# Shaping a nanobody against the bacterial ribonuclease P protein

The target is the protein component of bacterial ribonuclease P, the enzyme that trims the 5′ leader from precursor tRNA. The site spans strand residues, a basic helical patch and the end of the chain.

Target sequence: MGKVTGRDRHASLLKRGLRIKKGPFEIIYLYEKTEIPCLAFAIPKKFGTAVQRNRIRRQCREAFRQVVRYDPKSIREGNYLIKIHSKPSEEFNLEIVLKEALNELFE

Starting nanobody (VHH): EVQLVESGGGLVQPGRSLTLSCAASGSIYYFLVSGWYRQAPGKQRELVAAIQARRTDYADSVKGRFTISRDNAKNSIYLQMNSLRPEDTALYYCARSLGGPDDADYWGQGTQVTVSS

Computed backbone of the complex, before any changes:
Amino acid sequence: MGKVTGRDRHASLLKRGLRIKKGPFEIIYLYEKTEIPCLAFAIPKKFGTAVQRNRIRRQCREAFRQVVRYDPKSIREGNYLIKIHSKPSEEFNLEIVLKEALNELFE
Amino acid sequence: EVQLVESGGGLVQPGRSLTLSCAASGSIYYFLVSGWYRQAPGKQRELVAAIQARRTDYADSVKGRFTISRDNAKNSIYLQMNSLRPEDTALYYCARSLGGPDDADYWGQGTQVTVSS
């Protein structure tokens, strides 16, 4: 799993990406030949402490890693942006959110 | 380089059916949103049908008569057009997007459909 790099790629995701909203989260996808899925985050500081924001990032990365390892046909190469619109609860399940979003993007 | 190739257009009598096909060739094989548009002489291009994952959307004028479908293995989309009317006469374009629906990344050259007695 890679990282989305460059301001132009981030801007293209926001402008042209296909958006799936799931509660406080929005997953935005734009195809690019990257060989592997690449991930970026938009988690404003006002929506959580540094510890909480880092926990969310770790959970997202782990969820993507699990899908790449164990269900690779359900995820595609290209760029993914995980955007937060509101403060998530302490007990969210991002793996479920990701699987639902991938199904809506690609099923 | 990606190319979209439409086929299946022609001249048909009212009430008959046609199937349009659009195959994508080249190095990019993933499209998120795909659709058919049409443009009659002197009119603006309009969306006819779109498909994203399992979801479909249709112009009101074609609902119940036209069906869009996709075959991912052939990297193709189709438009089944039933009960054709003279008002369906237009140049039909395939369009496909690598992301959201607002800006298609690739367009075909178009295939003419003429519905006339």
């Amino acid at each position: 799993m890679g990282k989305v790099t460059g301001r132009d790629r981030h801007a293209s995701l926001l402008k042209r990406g296909l958006r799936i909203k799931k509660g406080p989260f929005e997953i935005i996808y734009l195809y690019e030949k990257t060989e592997i899925p690449c991930l970026a985050f938009a988690i404003p500081k006002k929506f959580g402490t540094a510890v909480q924001r880092n926990r969310i990032r770790r959970q997202c990365r782990e969820a993507f890693r699990q899908v790449v390892r164990y269900d690779p046909k359900s995820i595609r190469e290209g760029n993914y942006l995980i955007k937060i619109h509101s403060k998530p609860s302490e007990e969210f399940n991002l793996e479920i959110v990701l699987k639902e979003a991938l199904n809506e993007l690609f099923e | 380089e990606v190319q979209l190739v439409e086929s299946g257009g022609g001249l048909v009598q009212p009430g008959r059916s046609l199937t349009l096909s659009c195959a994508a060739s080249g190095s990019i094989y993933y499209f998120l949103v795909s659709g058919w548009y049409r443009q009659a002489p002197g009119k603006q291009r309009e969306l006819v049908a779109a498909i994203q994952a399992r979801r479909t959307d249709y112009a009101d004028s074609v609902k119940g008569r036209f069906t869009i479908s996709r075959d991912n293995a052939k990297n193709s989309i189709y438009l089944q057009m039933n009960s054709l009317r003279p008002e369906d006469t237009a140049l039909y374009y395939c369009a496909r997007s690598l992301g959201g629906p607002d800006d298609a990344d690739y367009w075909g050259q178009g295939t003419q459909v003429t519905v006339s007695s």

Numbering is sequential along each chain and follows no antibody scheme. On the target, the strands supply L18, Y29, L30 and Y31, the basic patch is K15 and R16, and the chain ends in E104, L105, F106 and E107.

All structures and outcomes here are computed predictions, untested by experiment. Each variant makes replacements in the nanobody and is compared with the current lead, initially the starting design.

## The loops facing the strands

The Y30F, G99I variant is predicted to be strongly detrimental. In the lead, Y30 of CDR1 rests against target Y31, while G99 of CDR3 grazes target R16, G17, L18, Y29 and L30. A glycine with such close neighbours may have no room for a side chain, but the variant yields no reliable pose in which to check.

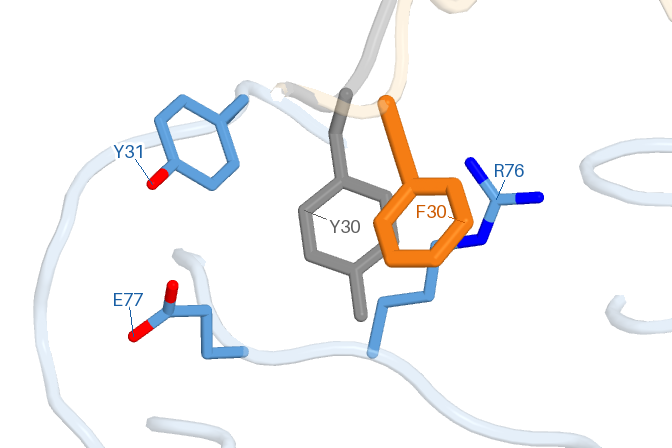
Y30F overlaid on the earlier pose, with the old side chain gray, the new one orange and target Y31, R76 and E77 blue. Only one of the repeated predictions is pictured each time, with dashes for its possible hydrogen bonds; some don't hold up in repeat predictions, and the text doesn't count them.

Following L98F and G99F, predicted binding is sharply reduced. Binder L98 normally lies against target Y31 and shares a backbone hydrogen bond with it. Adjacent phenyl rings could push those backbones apart, although the complex is too uncertain to show this.

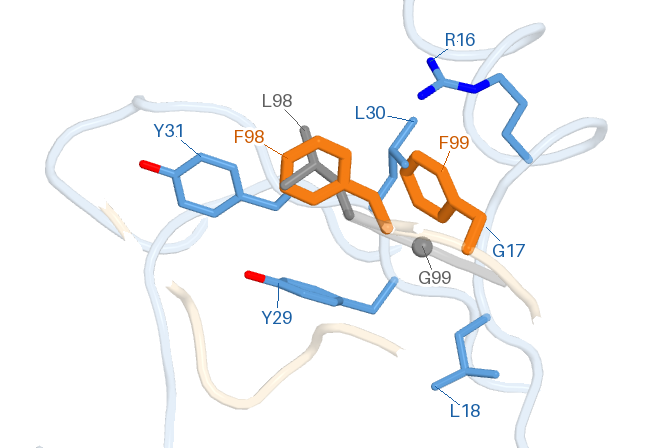
L98F and G99F overlaid on the earlier pose, near target R16, L18, Y29 and Y31.

The binder with L32F, Q52V and R55V is a far weaker predicted hit than the current lead. Binder L32 sits among target L18, Y29 and F106. In CDR2, Q52 touches target L18 and hydrogen-bonds to the backbone of E104 and L105, while R55 bonds to the target's E104 backbone. Valine side chains cannot make these bonds, a plausible reason why no clear pose emerges.

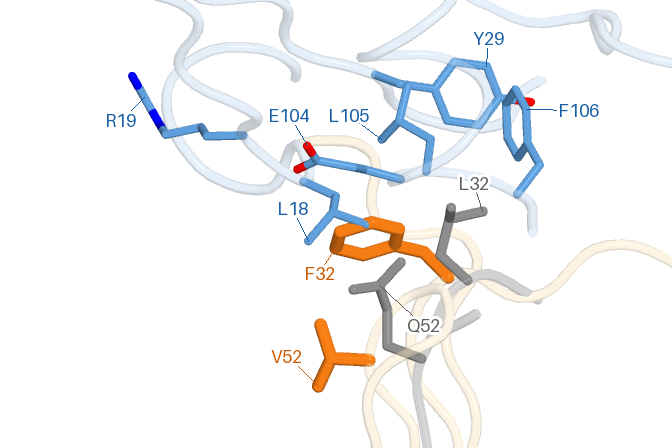
L32F and Q52V overlaid on the earlier pose, near target L18, Y29, E104 and F106.

The V33T, D57E variant comes out as detrimental in the prediction. Neither original residue holds a steady contact, and the new T33 only brushes target L18. Elsewhere, binder D103 gains contact with target R16, but binder R55 loses its hydrogen bond and packing with target E104, so the cost may be indirect.

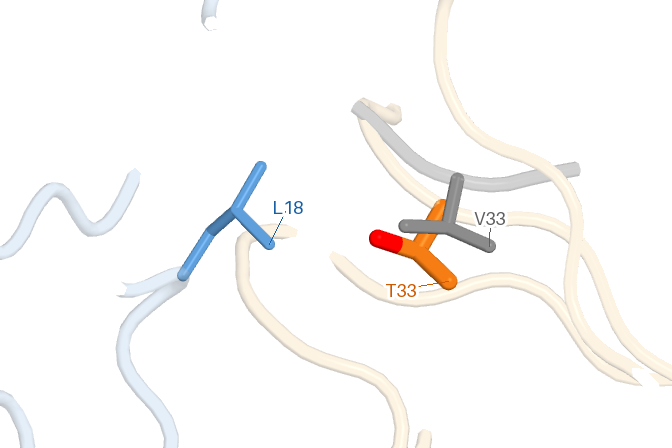
V33T beside target L18.

## CDR2 and the target's C-terminus

After I28L, A53L and G99N, modelled binding drops steeply. In the lead, I28 has no stable partner and A53 sits against target E107. Enlarging either A53 or G99 could crowd the interface, but without a trustworthy pose that remains a guess.

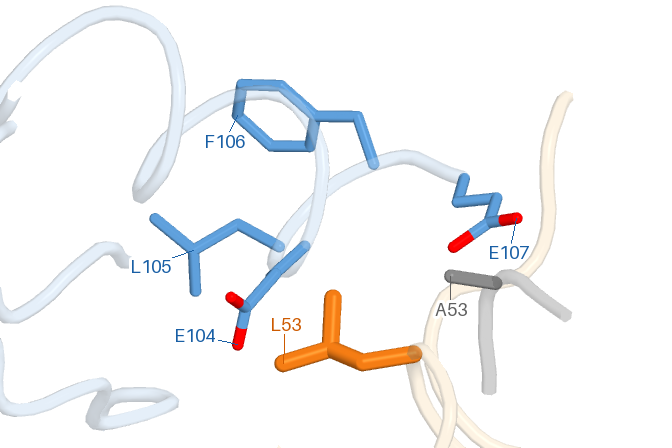
A53L beside target E104, L105, F106 and E107.

With Q52F, A53Y and D105N, the binder is expected to be a much weaker hit. The replacements remove the hydrogen-bonding amide of Q52, put a ring in place of a methyl group, and neutralize CDR3's D105, which forms a salt bridge with target R16. Any of these might explain why the nanobody cannot be placed reliably.

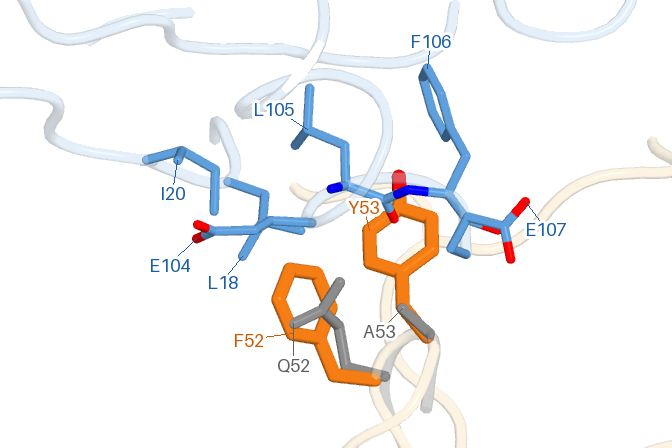
Q52F and A53Y overlaid on the earlier pose, near target L18 and E104 through E107.

For R54F with L98K, the computed verdict is strongly detrimental. Binder R54 holds target E107 through packing, a backbone hydrogen bond and a salt bridge, and phenylalanine cannot supply the charge. Lysine meanwhile puts a charge where leucine met target Y31. The variant's own contacts are unresolved.

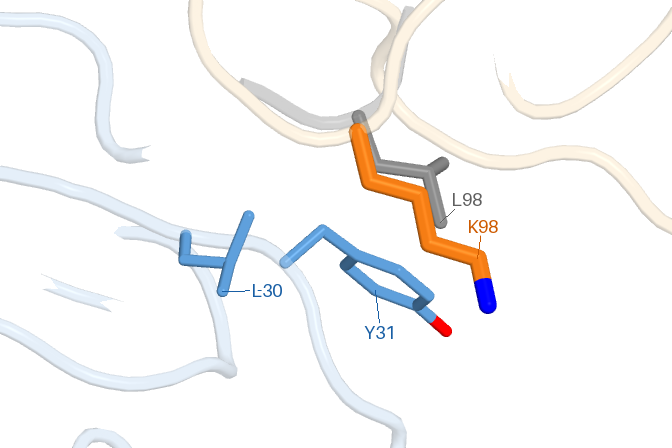
L98K beside target L30 and Y31.

## CDR1, CDR3 and the basic patch

Following L32P and D103Y, predicted binding is enhanced, and this variant becomes the current lead. Binder D103 had no lasting contact, whereas Y103 lies against target K15 and R16, whose long aliphatic stems suit an aromatic ring. P32 keeps only target Y29, but binder V33 and Y30 pick up target L18 and F106, respectively. These gains apparently outweigh the loss of Q52's hydrogen bonds and of Y30's contact with target Y31, though neither replacement can be credited alone.

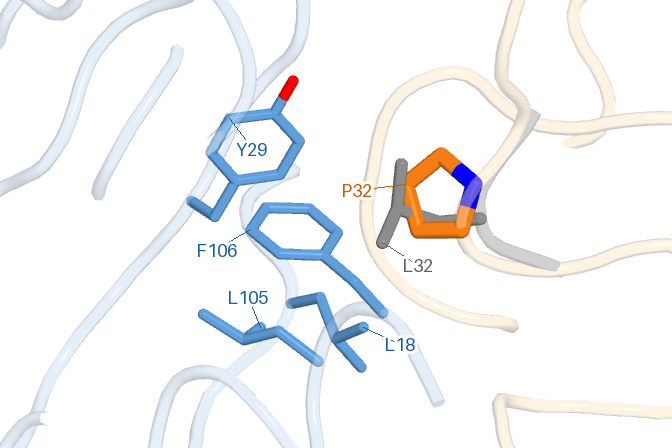
L32P among target L18, Y29, L105 and F106.

The binder with Y30V and G99E is modelled as a far weaker hit. Y30 now lies against target R76 and F106 and hydrogen-bonds to the L105 backbone, a reach that valine lacks. Glutamate might seem a match for nearby target R16, yet replacing G99 again comes with no dependable pose.

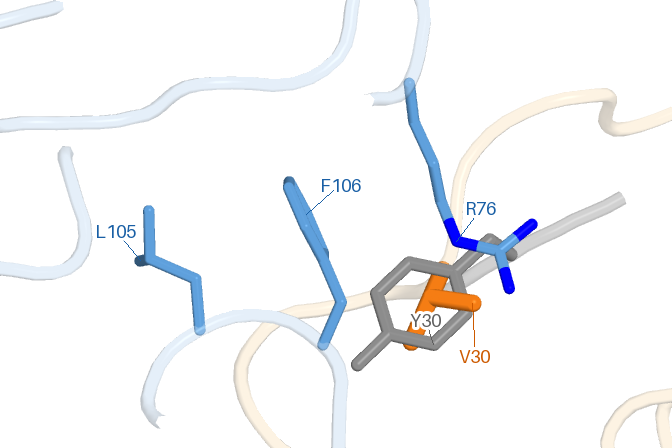
Y30V overlaid on the earlier pose, near target R76, L105 and F106.

The Y29S, G100S variant is predicted to be beneficial, and both replacements carry forward. S100 keeps glycine's backbone hydrogen bond to target R16 and adds packing against it. Binder Y29 had no steady partner, and S29 merely skims target Y31 and E77. Binder A53 also gains target F106, and R55 gains target E104, so the benefit may be spread across the loops.

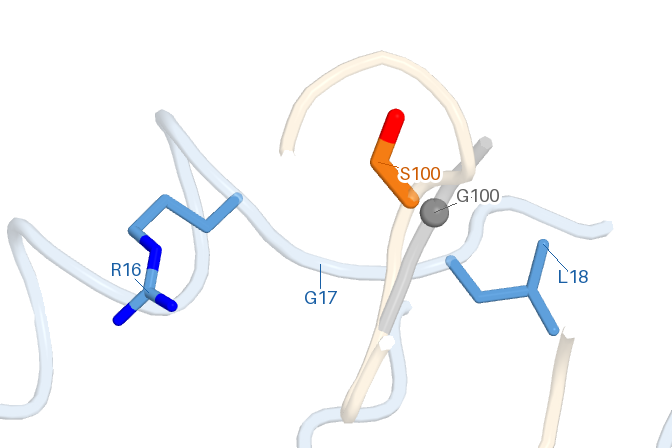
G100S beside target R16, G17 and L18.

After V33T, S34A and D57E, computed binding improves, making this the current lead. The replaced residues' contacts do not explain it: T33 touches target L18 less than valine did, and A34 and E57 have no regular partner. Elsewhere, binder Y30 and P32 gain target Y31, and Q52 regains its bond to target L105, while binder I28, R54 and R55 each give up an interaction.

V33T and D57E were unfavorable in the starting design. The difference could come from S34A, the intervening replacements, or both.

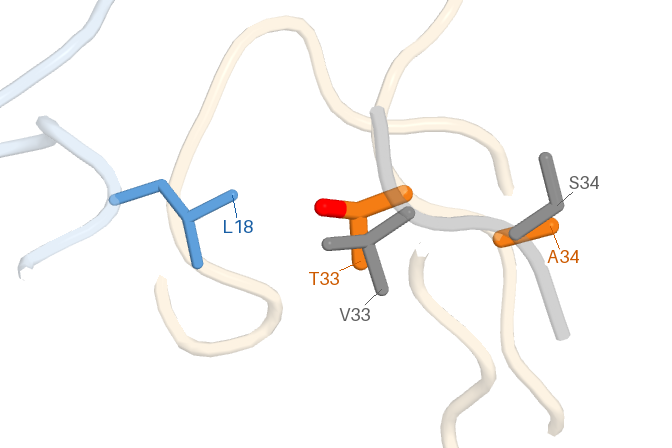
V33T and S34A with target L18.

## Around target Y31 and R16

With Y30N and D105I, the binder is a much weaker predicted hit. N30 still touches target Y31 but no longer reaches R76 or F106, and I105 forfeits the salt bridge to target R16. Binder Q52 also loses its hydrogen bonds. Weakening all three loops together probably accounts for the size of the drop.

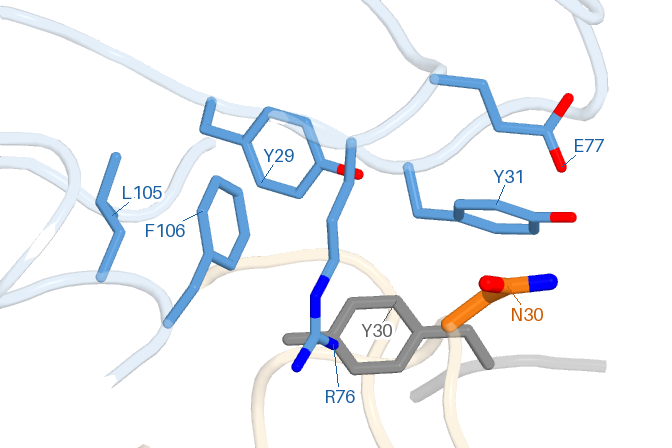
Y30N among target Y31, R76 and F106.

The Y30R, L98R variant is about neutral in the prediction, so the lead stays. R30 keeps target Y31, and its backbone hydrogen-bonds to target R76. R98 preserves the backbone pairing with target Y31, adds another bond to that backbone, and lies along target L30 and Y31. Arginine's long stem seems able to substitute for hydrophobic packing here. The gains may be offset by R98's closeness to positively charged target R16 and the loss of binder Q52's hydrogen bonds.

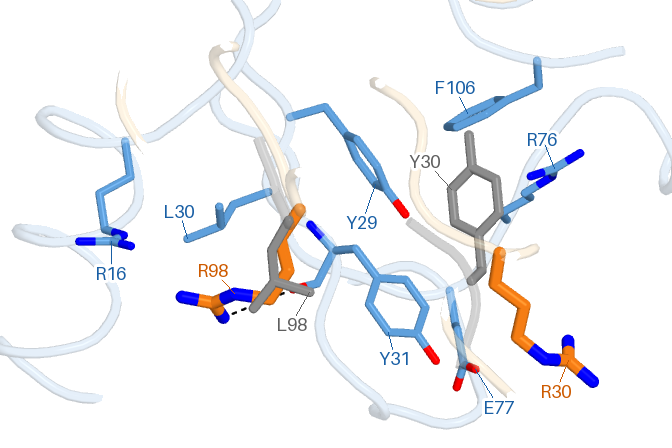
Y30R and L98R among target R16, L30, Y31 and R76.

Following Q52I, A53D and Y103W, expected binding is greatly reduced. Isoleucine cannot reproduce Q52's hydrogen bonds, aspartate brings negative charge toward target E107, and tryptophan enlarges the ring facing target K15 and R16. No convincing pose is available, so these remain possible causes, and tryptophan itself may be harmless.

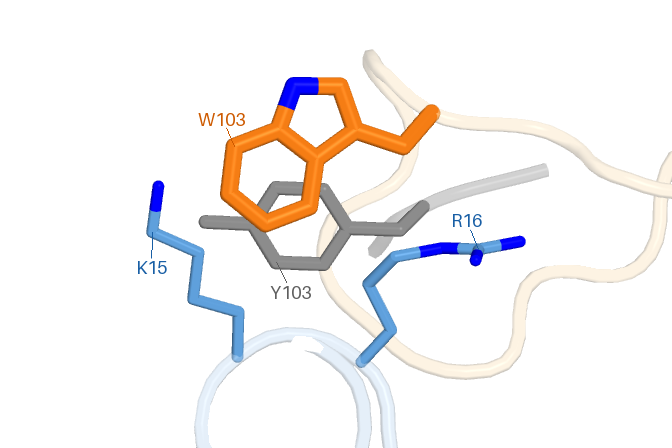
Y103W beside target K15 and R16.

The binder with L98M, Y103D and D105E is computed to be a far weaker hit. Reverting to D103 removes the ring that covers target K15 and R16. The other replacements look conservative, but they alter the shape against target Y31 and the reach of the acid paired with R16. The pose is too uncertain to separate these effects.

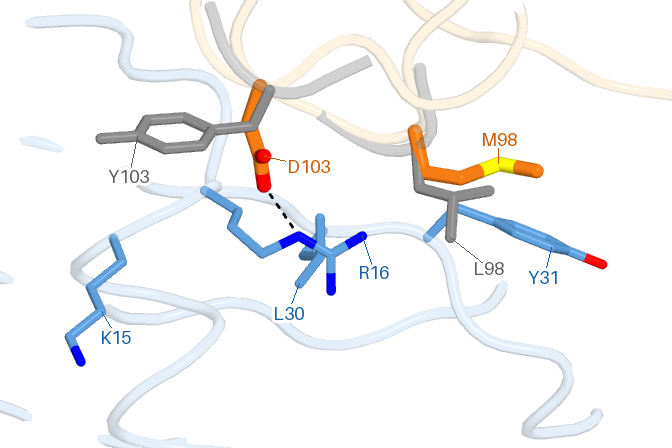
L98M and Y103D with target K15, R16, L30 and Y31.

For L98I with G99A, the predicted verdict is strongly detrimental. Isoleucine moves a branch next to the backbone that pairs with target Y31, and alanine adds just a methyl group. That such small changes leave no credible pose suggests that this stretch of CDR3 needs a very close fit, or a backbone shape that favors glycine.

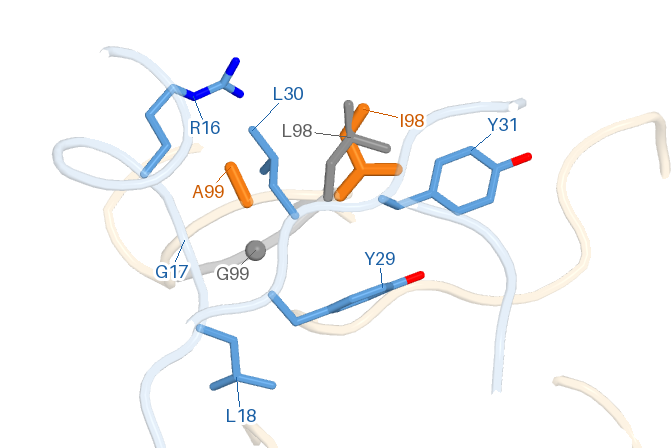
L98I and G99A near target R16, G17, L18, Y29 and Y31.

## Around target L18 and F106

After S29L, Q52Y and Y103D, modelled binding is reduced. L29 makes no steady contact, and Y52 keeps target L18 but drops the bonds to the E104 and L105 backbone. D103 trades packing on target K15 and R16 for a salt bridge with R16. That pairing apparently cannot cover the losses, which include the contacts of binder Y30 and P32 with target Y31.

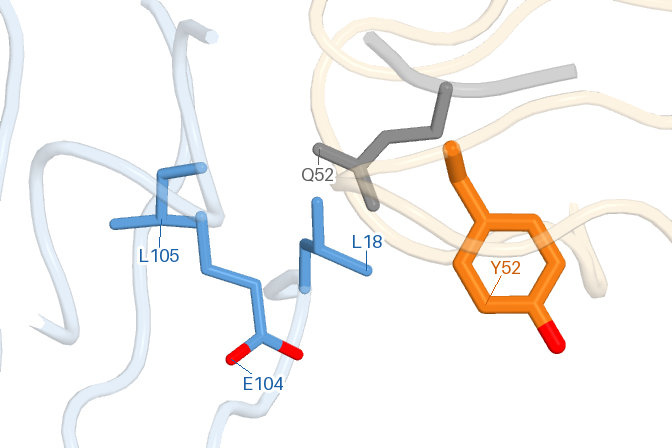
Q52Y beside target L18, E104 and L105.

With P32W and A53T, the binder is predicted to be a much weaker hit. W32 retains target Y29 but loses Y31. T53 only grazes target R76 and F106, whereas alanine sat against F106 and E107. Binder Y30 also loses its packing on target Y31, R76 and F106, suggesting that the added bulk displaces a useful neighbour.

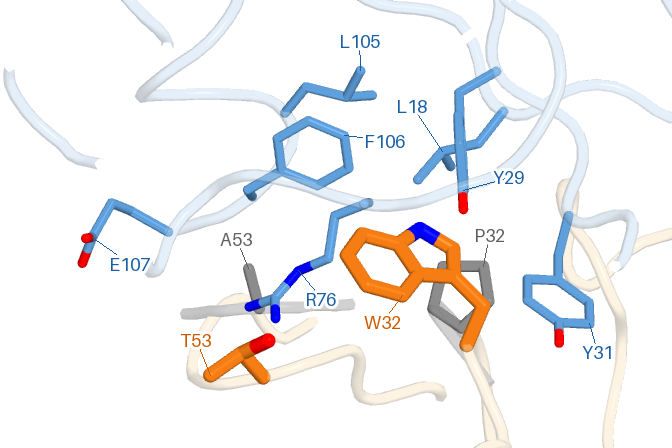
P32W and A53T among target Y29, Y31, R76, F106 and E107.

The S29L, Y30L, T33F variant is computed to be strongly detrimental. L30 keeps target R76 but lacks tyrosine's contacts with the target's Y31 and F106 rings. Neither L29 nor F33 finds a steady partner, so the extra hydrophobic surface seems to offer little in return.

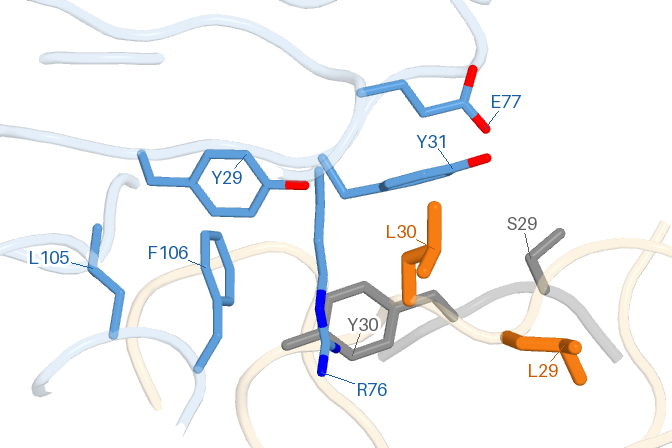
S29L and Y30L near target Y31, R76 and F106.

## What the interface wants

The best design overall carries Y29S, L32P, V33T, S34A, D57E, G100S and D103Y. It is predicted to bind far better than the start, with a confidently modelled interface.

Its sequence: EVQLVESGGGLVQPGRSLTLSCAASGSISYFPTAGWYRQAPGKQRELVAAIQARRTEYADSVKGRFTISRDNAKNSIYLQMNSLRPEDTALYYCARSLGSPDYADYWGQGTQVTVSS

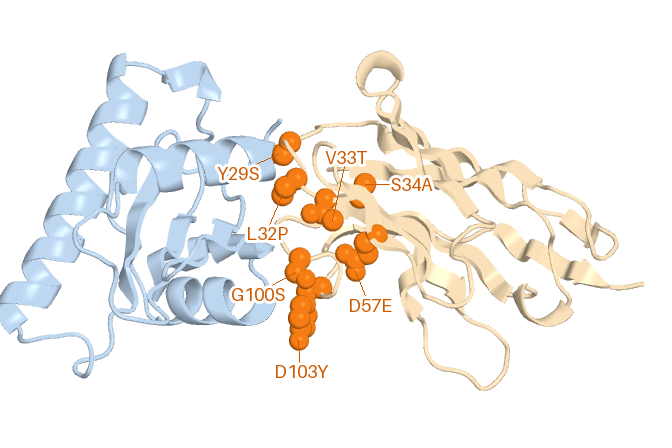
The whole final complex, with the target pale blue, the binder pale orange and side chains that differ from the start as orange spheres.

The predictions favor a CDR3 that lies close to the target, with backbone hydrogen bonds from L98 to target Y31 and from S100 to target R16, and glycine between them. At the basic patch they favor a ring and an acid together: binder Y103 covers target K15 and R16, while binder D105 supplies the salt bridge.

In CDR1 they favor tyrosine at 30, spanning target Y31, R76 and F106, and a compact proline at 32 against target Y29 and Y31. Arginines at binder positions 30 and 98 are tolerated together, without a gain. In CDR2 they favor glutamine at 52 for the target's E104 and L105 backbone, alanine at 53 against target F106 and E107, and arginines at 54 and 55 facing the acidic target residues E107 and E104.

The predictions argue against replacing binder G99, Q52 or D105, enlarging A53, putting a large ring at 32, or shortening Y30. Every variant combines replacements, so these preferences are inferred from recurring patterns and contacts, and no single replacement has been isolated.